# A nanobody against Gypsy retrotransposon integrase-like protein 1

The binder covered a patch of loops, short strands and helix edges on Gypsy retrotransposon integrase-like protein 1 from Crotalus adamanteus, where leucine, tryptophan and histidine lay near basic side chains. The target sequence may represent a single domain.

Target: MPPYGQNEAKAVSRSVATNLENELKTALLDDPWLQDNPGLLTKQDGLAWHGSKLYVPQTLRSQIFHRCHDAKQAGHFGFLKTLHLARRQSWWPRMRTDIEMYMK

Starting nanobody (VHH, 113 residues): EVQLVESGGGVVQPGGSLRLSCVASRIDISDDLVAWYRQTPGNQRDWLATINSGSGTNYADSVKGRFTVSRDNAKNTVYLQMNSLRPEDTALYYCRDHDYGYWGQGTLVTVSS

Predicted structure:
Amino acid sequence: MPPYGQNEAKAVSRSVATNLENELKTALLDDPWLQDNPGLLTKQDGLAWHGSKLYVPQTLRSQIFHRCHDAKQAGHFGFLKTLHLARRQSWWPRMRTDIEMYMK
Amino acid sequence: EVQLVESGGGVVQPGGSLRLSCVASRIDISDDLVAWYRQTPGNQRDWLATINSGSGTNYADSVKGRFTVSRDNAKNTVYLQMNSLRPEDTALYYCRDHDYGYWGQGTLVTVSS
Repeated sequence: MPPYGQNEAKAVSRSVATNLENELKTALLDDPWLQDNPGLLTKQDGLAWHGSKLYVPQTLRSQIFHRCHDAKQAGHFGFLKTLHLARRQSWWPRMRTDIEMYMK
Repeated sequence: EVQLVESGGGVVQPGGSLRLSCVASRIDISDDLVAWYRQTPGNQRDWLATINSGSGTNYADSVKGRFTVSRDNAKNTVYLQMNSLRPEDTALYYCRDHDYGYWGQGTLVTVSS
């Protein structure tokens, strides 16, 4: 019997990851930026990658903006840390410009 | 404002080598998606090479094996090492930082005997 919580946590993680992954794959099928820039990212299993950062299609970027907005309300240092973490996990073209616009 | 400045272009014989530099000012381009392009008169800019976060690279088939992109984050610089140059490599060479969307001004490479 595996350690407490591990099998349950993996099962929940896999289900959530599969749903998000399918949303990403669906959005990527007709993403204009990827169609215009076919060589810039690494494609694997229907997803696109900037190194270890997951390319986020335009229709799904609002989740990142909401995280940055919440951190700005909590303070300047909280915002900078949240922006740094978001850039480590996800990416899209002009991401720095887009997020900086919301800071103003 | 952000500036990307390309340098290292010049005239070189076929079979020769050049190293281009793309230096950024007013932003830190460490871990940015930076790409090299080239353009000949009357044509669109052609993508050549990309360096991503973690320094992974992709290359166009026309330059694979001859060109190498790299970065030096301490110098805020991305490089394009061009080897085995051919007359068809003659072009204006540009870098672009895709995290902001800025282009450099270009550096001319001429491959001629």

All structures and binding outcomes here were computed, and none was tested experimentally. Numbering runs sequentially along each chain and follows no antibody scheme.

At the start, the binder's CDR1 touched target Leu41, His50, Trp91 and Arg96, while CDR2 met target Leu40, His50 and Gly51. CDR3 reached target Leu40, Trp91 and the stretch from Arg94 onward, and framework Trp47 rested against target Gly39 and Leu40. Each round made substitutions in the binder and compared the result with the baseline, the best design up to that point.

## Round 1: Ser53Leu

Ser53Leu in CDR2 gave a predicted gain and became the baseline. Serine had hydrogen-bonded to target His50 through both its backbone and its hydroxyl. Leucine kept the backbone bond and lay against target His50 and Lys53, so the added packing probably outweighed the lost hydroxyl. Elsewhere, binder Asn58 gained a hydrogen bond to the backbone of target Leu40, and binder His98 reached target Trp33. Backbone bonds disappeared between binder Leu33 and target His50, and between binder Asp99 and target Met95 and Arg96.

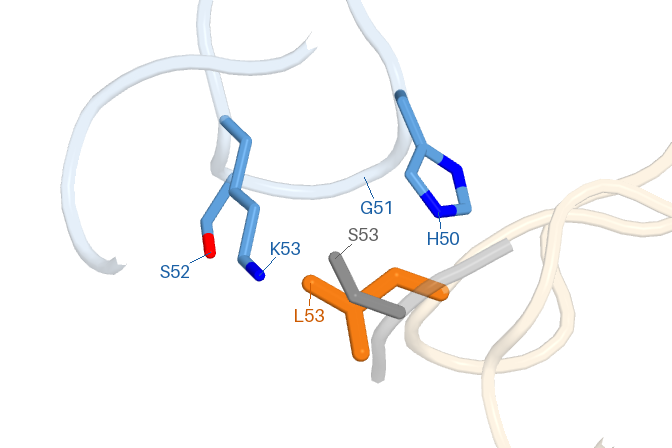
Ser53Leu beside target His50 and Lys53, with the old side chain in gray, the new one in orange and target residues in blue. Only one of the repeated predictions is pictured each time, with dashes for its possible hydrogen bonds; the discussion ignores those that don't recur across predictions.

## Round 2: Leu33Ser and Asn58Gln

Leu33Ser with Asn58Gln brought a large predicted loss, and the baseline stayed. Binder Leu33, in CDR1, had nestled among target Trp33, Leu40, Leu41, His50 and Trp91. A small, polar serine would fill little of that space, while a longer glutamine in CDR2 might misplace the bond to target Leu40. The variant could not be placed reliably on the target, so both explanations are inferences.

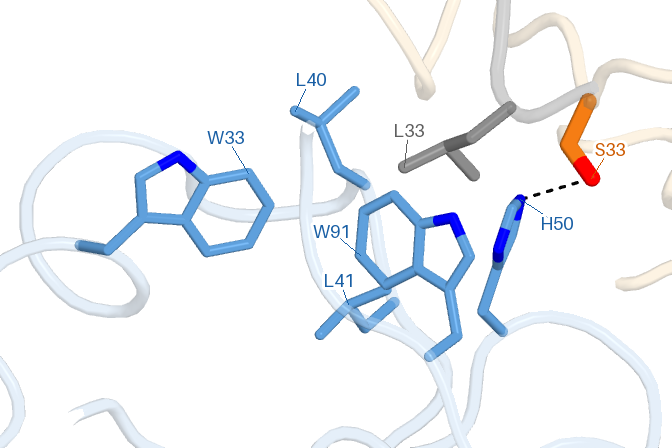
Leu33Ser among target Trp33, Leu40, Leu41, His50 and Trp91.

## Round 3: Asp31Asn, Asn52Val and Asp99Ser

With Asp31Asn, Asn52Val and Asp99Ser, the binder was far less likely to bind, by the model, and all were dropped. Binder Asp31 and Asn52 had contacted target His50. Asp99, in CDR3, had leaned against and hydrogen-bonded to target Trp91, with its backbone bonded to that of target Arg94. Serine may be too short for the tryptophan contact, but no dependable complex emerged and the substitutions could not be separated.

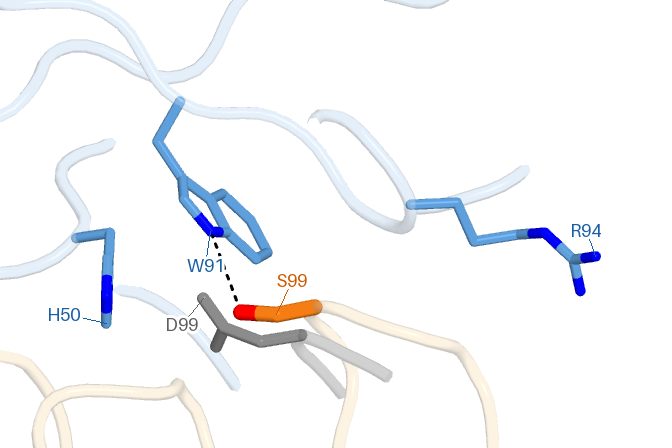
Asp99Ser near target His50, Trp91 and Arg94.

## Round 4: Thr50Leu and Asp99Gln

Thr50Leu plus Asp99Gln was computed to be strongly unfavorable and was discarded. Binder Thr50, in CDR2, had touched target Leu40, where a bulkier leucine might crowd the interface. Glutamine lengthened the side chain beside target Trp91 and removed its charge. With the binding geometry uncertain, either could have been responsible.

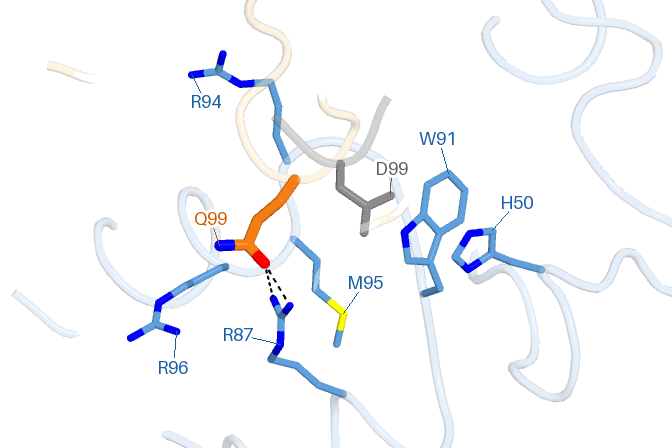
Asp99Gln near target Trp91, Arg94 and Arg96.

## Round 5: Leu33Lys, Leu53Ile and Asp99Glu

Predicted binding fell sharply with Leu33Lys, Leu53Ile and Asp99Glu, leaving the baseline in place. Lysine would bring a charge into the largely hydrophobic surroundings of binder Leu33, which is usually costly. The other substitutions reshaped side chains that had met target His50, Lys53 and Trp91. No credible arrangement was found to show which mattered.

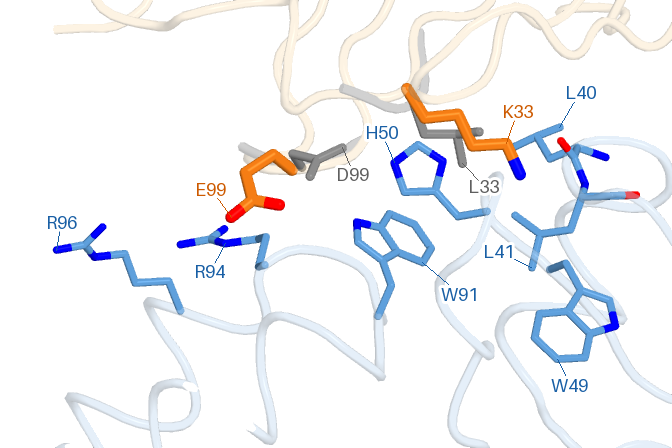
Asp99Glu and Leu33Lys, laid onto the earlier design's pose, near target Leu40, His50, Trp91 and Arg94.

## Round 6: Asp31Asn and Leu33Tyr

Asp31Asn and Leu33Tyr together were expected to hurt greatly and were not kept. Binder Asp31 had bonded to target His50 through its backbone, which asparagine could in principle also do. Tyrosine put a large ring where leucine had fitted among the target's side chains. Crowding was plausible, but the complex was too uncertain to confirm it.

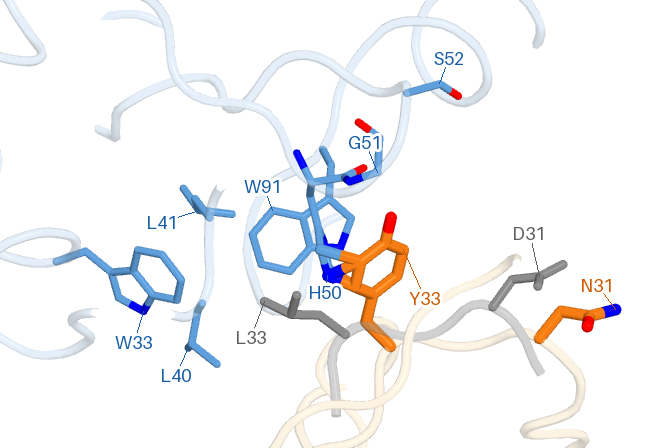
Leu33Tyr and Asp31Asn near target Trp33, Leu40, His50 and Trp91.

## Round 7: Leu33Met and Asp99Ser

Combining Leu33Met with Asp99Ser produced a large predicted loss, so the baseline held. Both original residues had touched target Trp91. A more flexible methionine and a shorter serine may have loosened that shared contact, although the model offered no trustworthy placement to check.

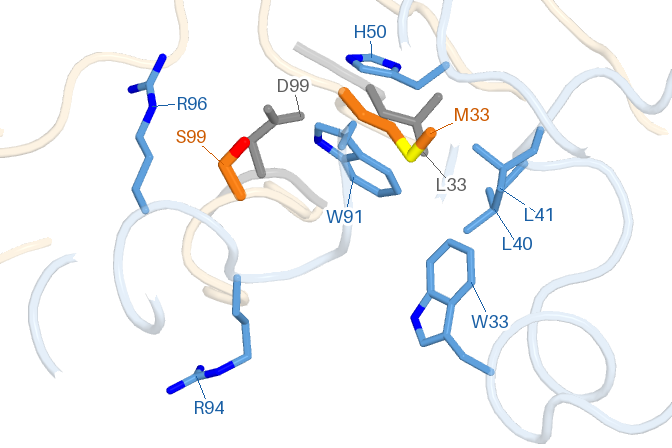
Leu33Met and Asp99Ser near target Leu40, His50, Trp91 and Arg94.

## Round 8: Asp99Glu

Asp99Glu alone reduced predicted binding and was set aside. Glutamate kept the hydrogen bond to target Trp91 and the backbone bond to target Arg94, but no longer lay against the tryptophan. Binder Asn58 also lost its bond to target Leu40. Since the charge was unchanged, aspartate's shorter length seemed to matter for the fit.

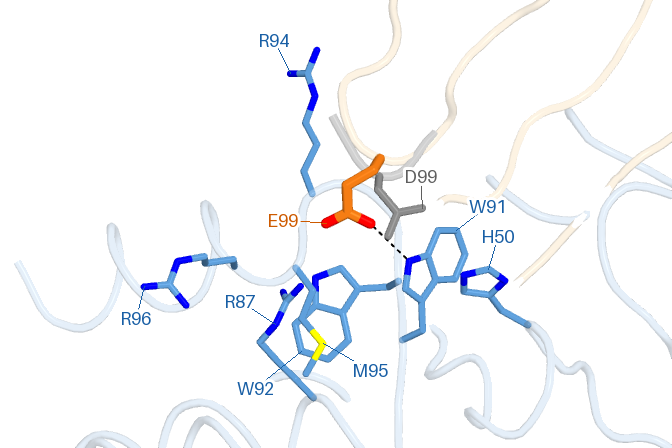
Asp99Glu near target Trp91, Arg94 and Arg96.

## Round 9: Leu33Tyr

On its own, Leu33Tyr was computed to be highly unfavorable and was rejected. The binder no longer had a well-defined position on the target. The space that leucine had occupied by target Leu40, His50 and Trp91 probably could not accommodate a rigid phenol ring. This substitution was enough to account for round 6, leaving the effect of Asp31Asn unknown.

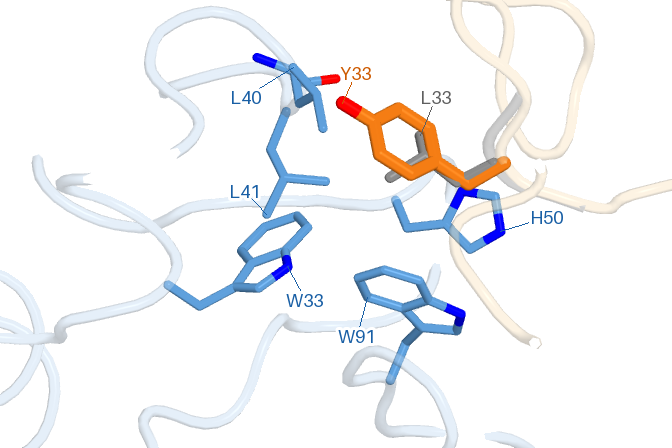
Leu33Tyr, laid onto the earlier design's pose, among target Trp33, Leu40, Leu41, His50 and Trp91.

## Round 10: Leu33Ala and His98Phe

Leu33Ala with His98Phe left the binder much less likely to bind, by the model, and neither was retained. Binder Leu33 and CDR3 residue His98 had both touched target Trp33, Leu40 and Trp91. Alanine would remove most of leucine's packing surface, while phenylalanine would keep a ring but lose histidine's polar atoms. Without a reliable complex, phenylalanine could not be judged separately.

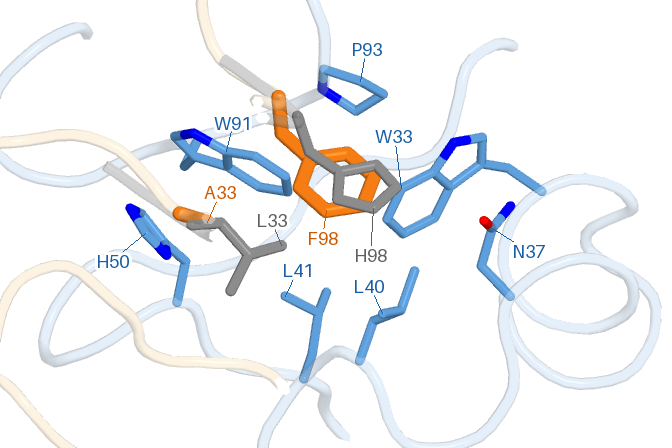
His98Phe and Leu33Ala near target Trp33, Leu40, Trp91 and Pro93.

## Round 11: Asp32Glu, Leu33Met and Tyr100Phe

A large predicted loss followed Asp32Glu, Leu33Met and Tyr100Phe, and the baseline remained. Binder Asp32 had only grazed target His50, and Tyr100 had made little contact with target Arg94. Leu33 had the most packing to lose, but the variant's placement was unresolved and the old contacts did not single out a cause.

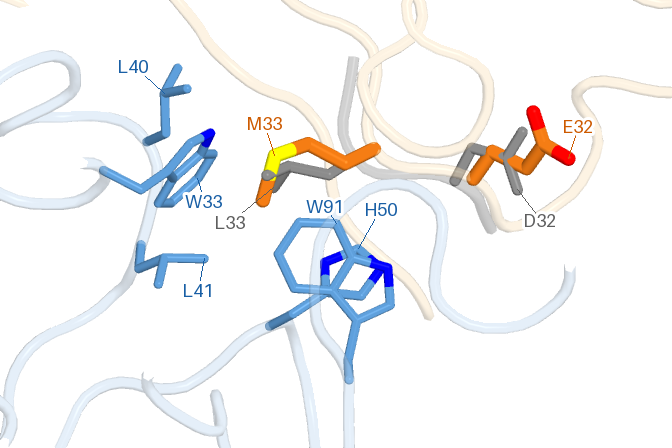
Leu33Met and Asp32Glu near target Trp33, Leu40, His50 and Trp91.

## Round 12: Leu33Met

Leu33Met by itself was expected to hurt and was not adopted. Methionine still met target Leu40, Leu41, His50 and Trp91, but both it and binder His98 lost touch with target Trp33. The bond from binder Asn58 also went, while binder Asn52 gained a hydrogen bond to target His50 and Tyr100 reached target Arg96. Leucine's branched shape apparently fitted better. The loss was milder than in rounds 7 and 11, suggesting that the accompanying substitutions there had added to it.

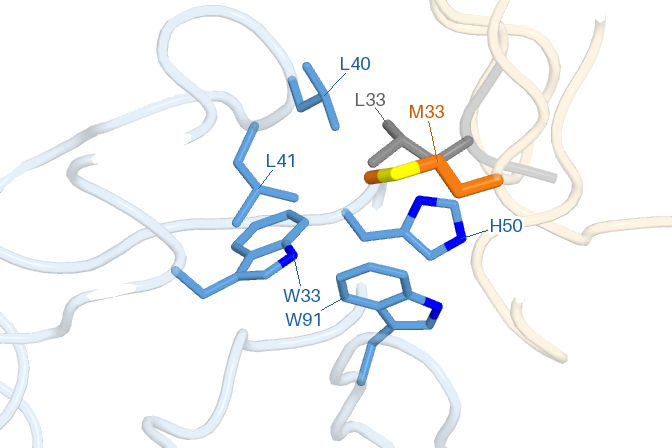
Leu33Met among target Trp33, Leu40, Leu41, His50 and Trp91.

## Round 13: Leu53Ile

Predicted binding was reduced by Leu53Ile, so leucine stayed. Isoleucine kept the backbone bond and packing with target His50, but touched target Gly51 instead of Lys53. Binder Asn58 lost its bond to target Leu40, and Tyr100 gained contact with target Arg96. The isomers are similarly hydrophobic, so branching close to the backbone was the likely drawback.

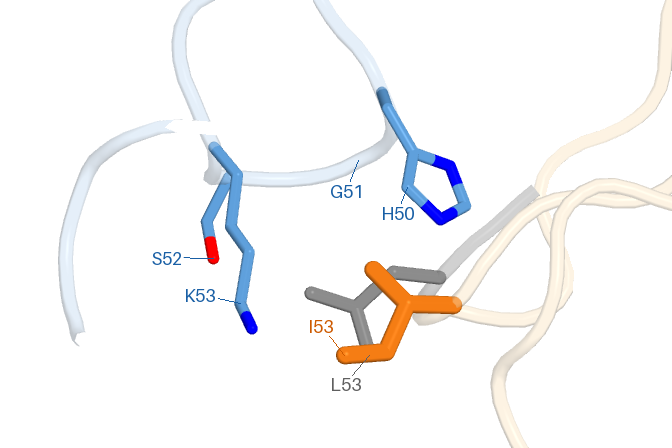
Leu53Ile beside target His50, Gly51 and Lys53.

## Round 14: Leu53Tyr, Asn58Tyr and Tyr100His

Leu53Tyr, Asn58Tyr and Tyr100His were computed to be very unfavorable as a set and were dropped. Bulky rings replaced the leucine against target His50 and Lys53 and the asparagine bonded to target Leu40, while histidine replaced a lightly engaged tyrosine. CDR2 may have been overcrowded, but the model settled on no convincing complex.

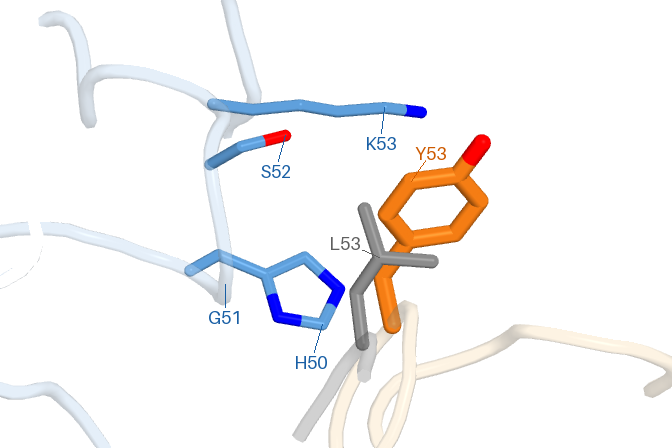
Leu53Tyr beside target His50, Gly51, Ser52 and Lys53.

## Round 15: Asp32Asn and His98Trp

Asp32Asn with His98Trp improved predicted binding, and the pair entered the baseline. Tryptophan kept histidine's contacts with target Trp33, Leu40 and Trp91, extended to target Asn37 and Pro93, and made a backbone bond with target Arg94. Asparagine, like the aspartate before it, only brushed target His50. The broad indole ring covering more nonpolar surface was the likelier cause, though neither substitution was tried alone.

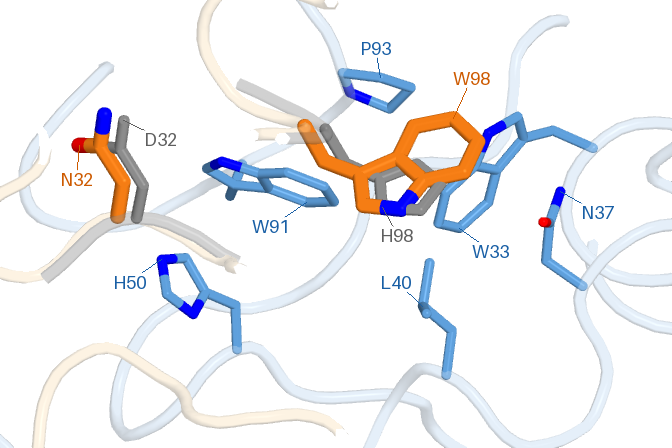
His98Trp and Asp32Asn near target Trp33, Asn37, Leu40, His50, Trp91 and Pro93.

## Round 16: Asp31Glu, Thr50Val and Tyr100Glu

Asp31Glu, Thr50Val and Tyr100Glu were together expected to help, and all were carried forward. Binder Glu100 formed a salt bridge with target Arg96, where tyrosine had only skimmed target Arg94. Glu31 kept the backbone bond to target His50, and Val50 offered target Leu40 a nonpolar side chain of threonine's shape. Binder Asn58 switched its hydrogen bond to the backbone of target Gly39, and Trp98 lost its backbone bond to target Arg94. The charge pairing was a plausible contributor, but the gain belonged to the set.

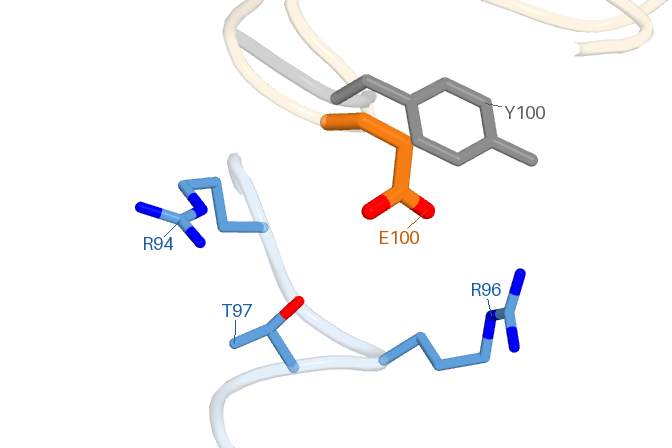
Tyr100Glu near target Arg94, Arg96 and Thr97.

## Round 17: Leu53Gln

Leu53Gln left predicted binding essentially unchanged, and the baseline kept leucine. Glutamine still lay against target His50, now with a backbone bond to it, and traded contact with target Lys53 for hydrogen bonds to the side chain and backbone of target Ser52. Binder Leu33 also regained its backbone bond to target His50. The polar contacts seemed to offset the lost packing.

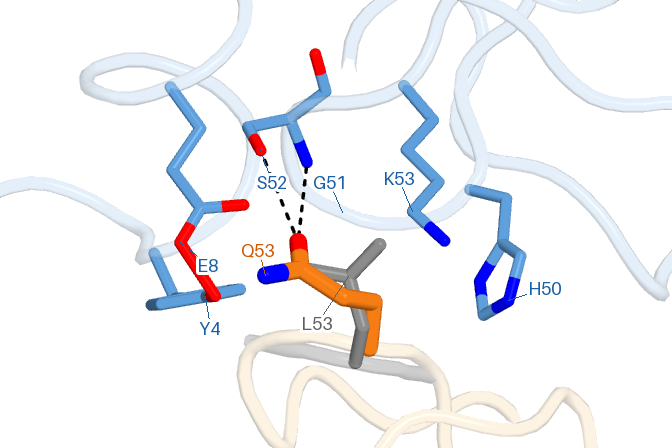
Leu53Gln, with the old binder laid onto the new pose, beside target His50, Ser52 and Lys53.

## Round 18: Asn52Ser

Asn52Ser in CDR2 was computed to be about neutral and was not kept. Serine rested against target His50 as asparagine had, suggesting that a smaller polar side chain was sufficient there.

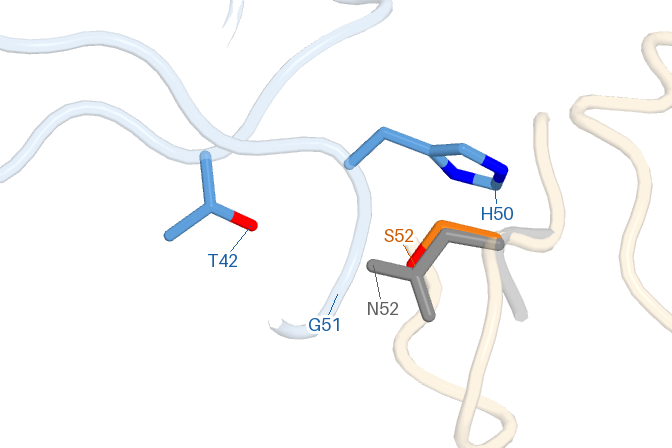
Asn52Ser near target Thr42, His50 and Gly51.

## The resulting design

The round 16 design was the best overall, carrying Asp31Glu, Asp32Asn, Thr50Val, Ser53Leu, His98Trp and Tyr100Glu. It showed a large predicted gain over the start, and its interface was modeled with confidence.

Final sequence: EVQLVESGGGVVQPGGSLRLSCVASRIDISENLVAWYRQTPGNQRDWLAVINLGSGTNYADSVKGRFTVSRDNAKNTVYLQMNSLRPEDTALYYCRDWDEGYWGQGTLVTVSS

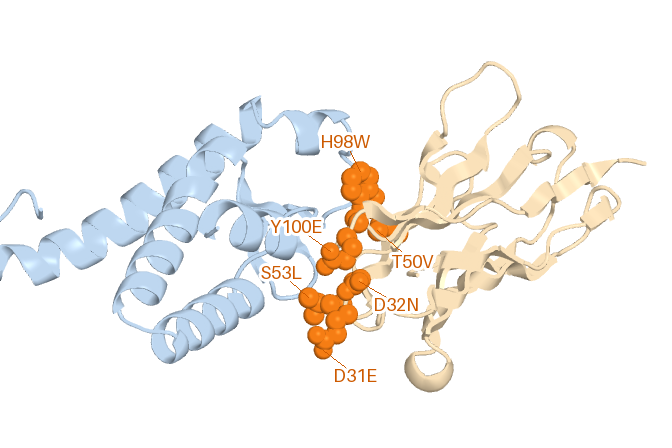
The final complex, with the target in pale blue, the binder in pale orange and side chains that differ from the start as orange spheres.

## What the predictions favored

The predictions favored close packing around target Leu40, His50 and Trp91. At the center, that meant leucine at binder position 33, tryptophan at 98 and a short aspartate at 99 bonded to target Trp91 and Arg94. Binder Trp47 and Val50 covered target Leu40, and Asn58 bonded to the nearby backbone.

Beside target His50, leucine and glutamine served about equally at binder position 53, as did asparagine and serine at 52, while position 31 contributed through its backbone. An acidic residue at binder position 100 complemented target Arg96. Support for Trp98, Val50 and Glu100 came only from combined substitutions.

The clearest substitutions to avoid were tyrosine or methionine at binder position 33, isoleucine at 53 and glutamate at 99. Small or charged residues at 33, and serine or glutamine at 99, appeared only in combinations with large predicted losses. Even conservative replacements of Leu33 and Asp99 reduced predicted binding, suggesting that this target rewards side-chain shape as well as chemical class.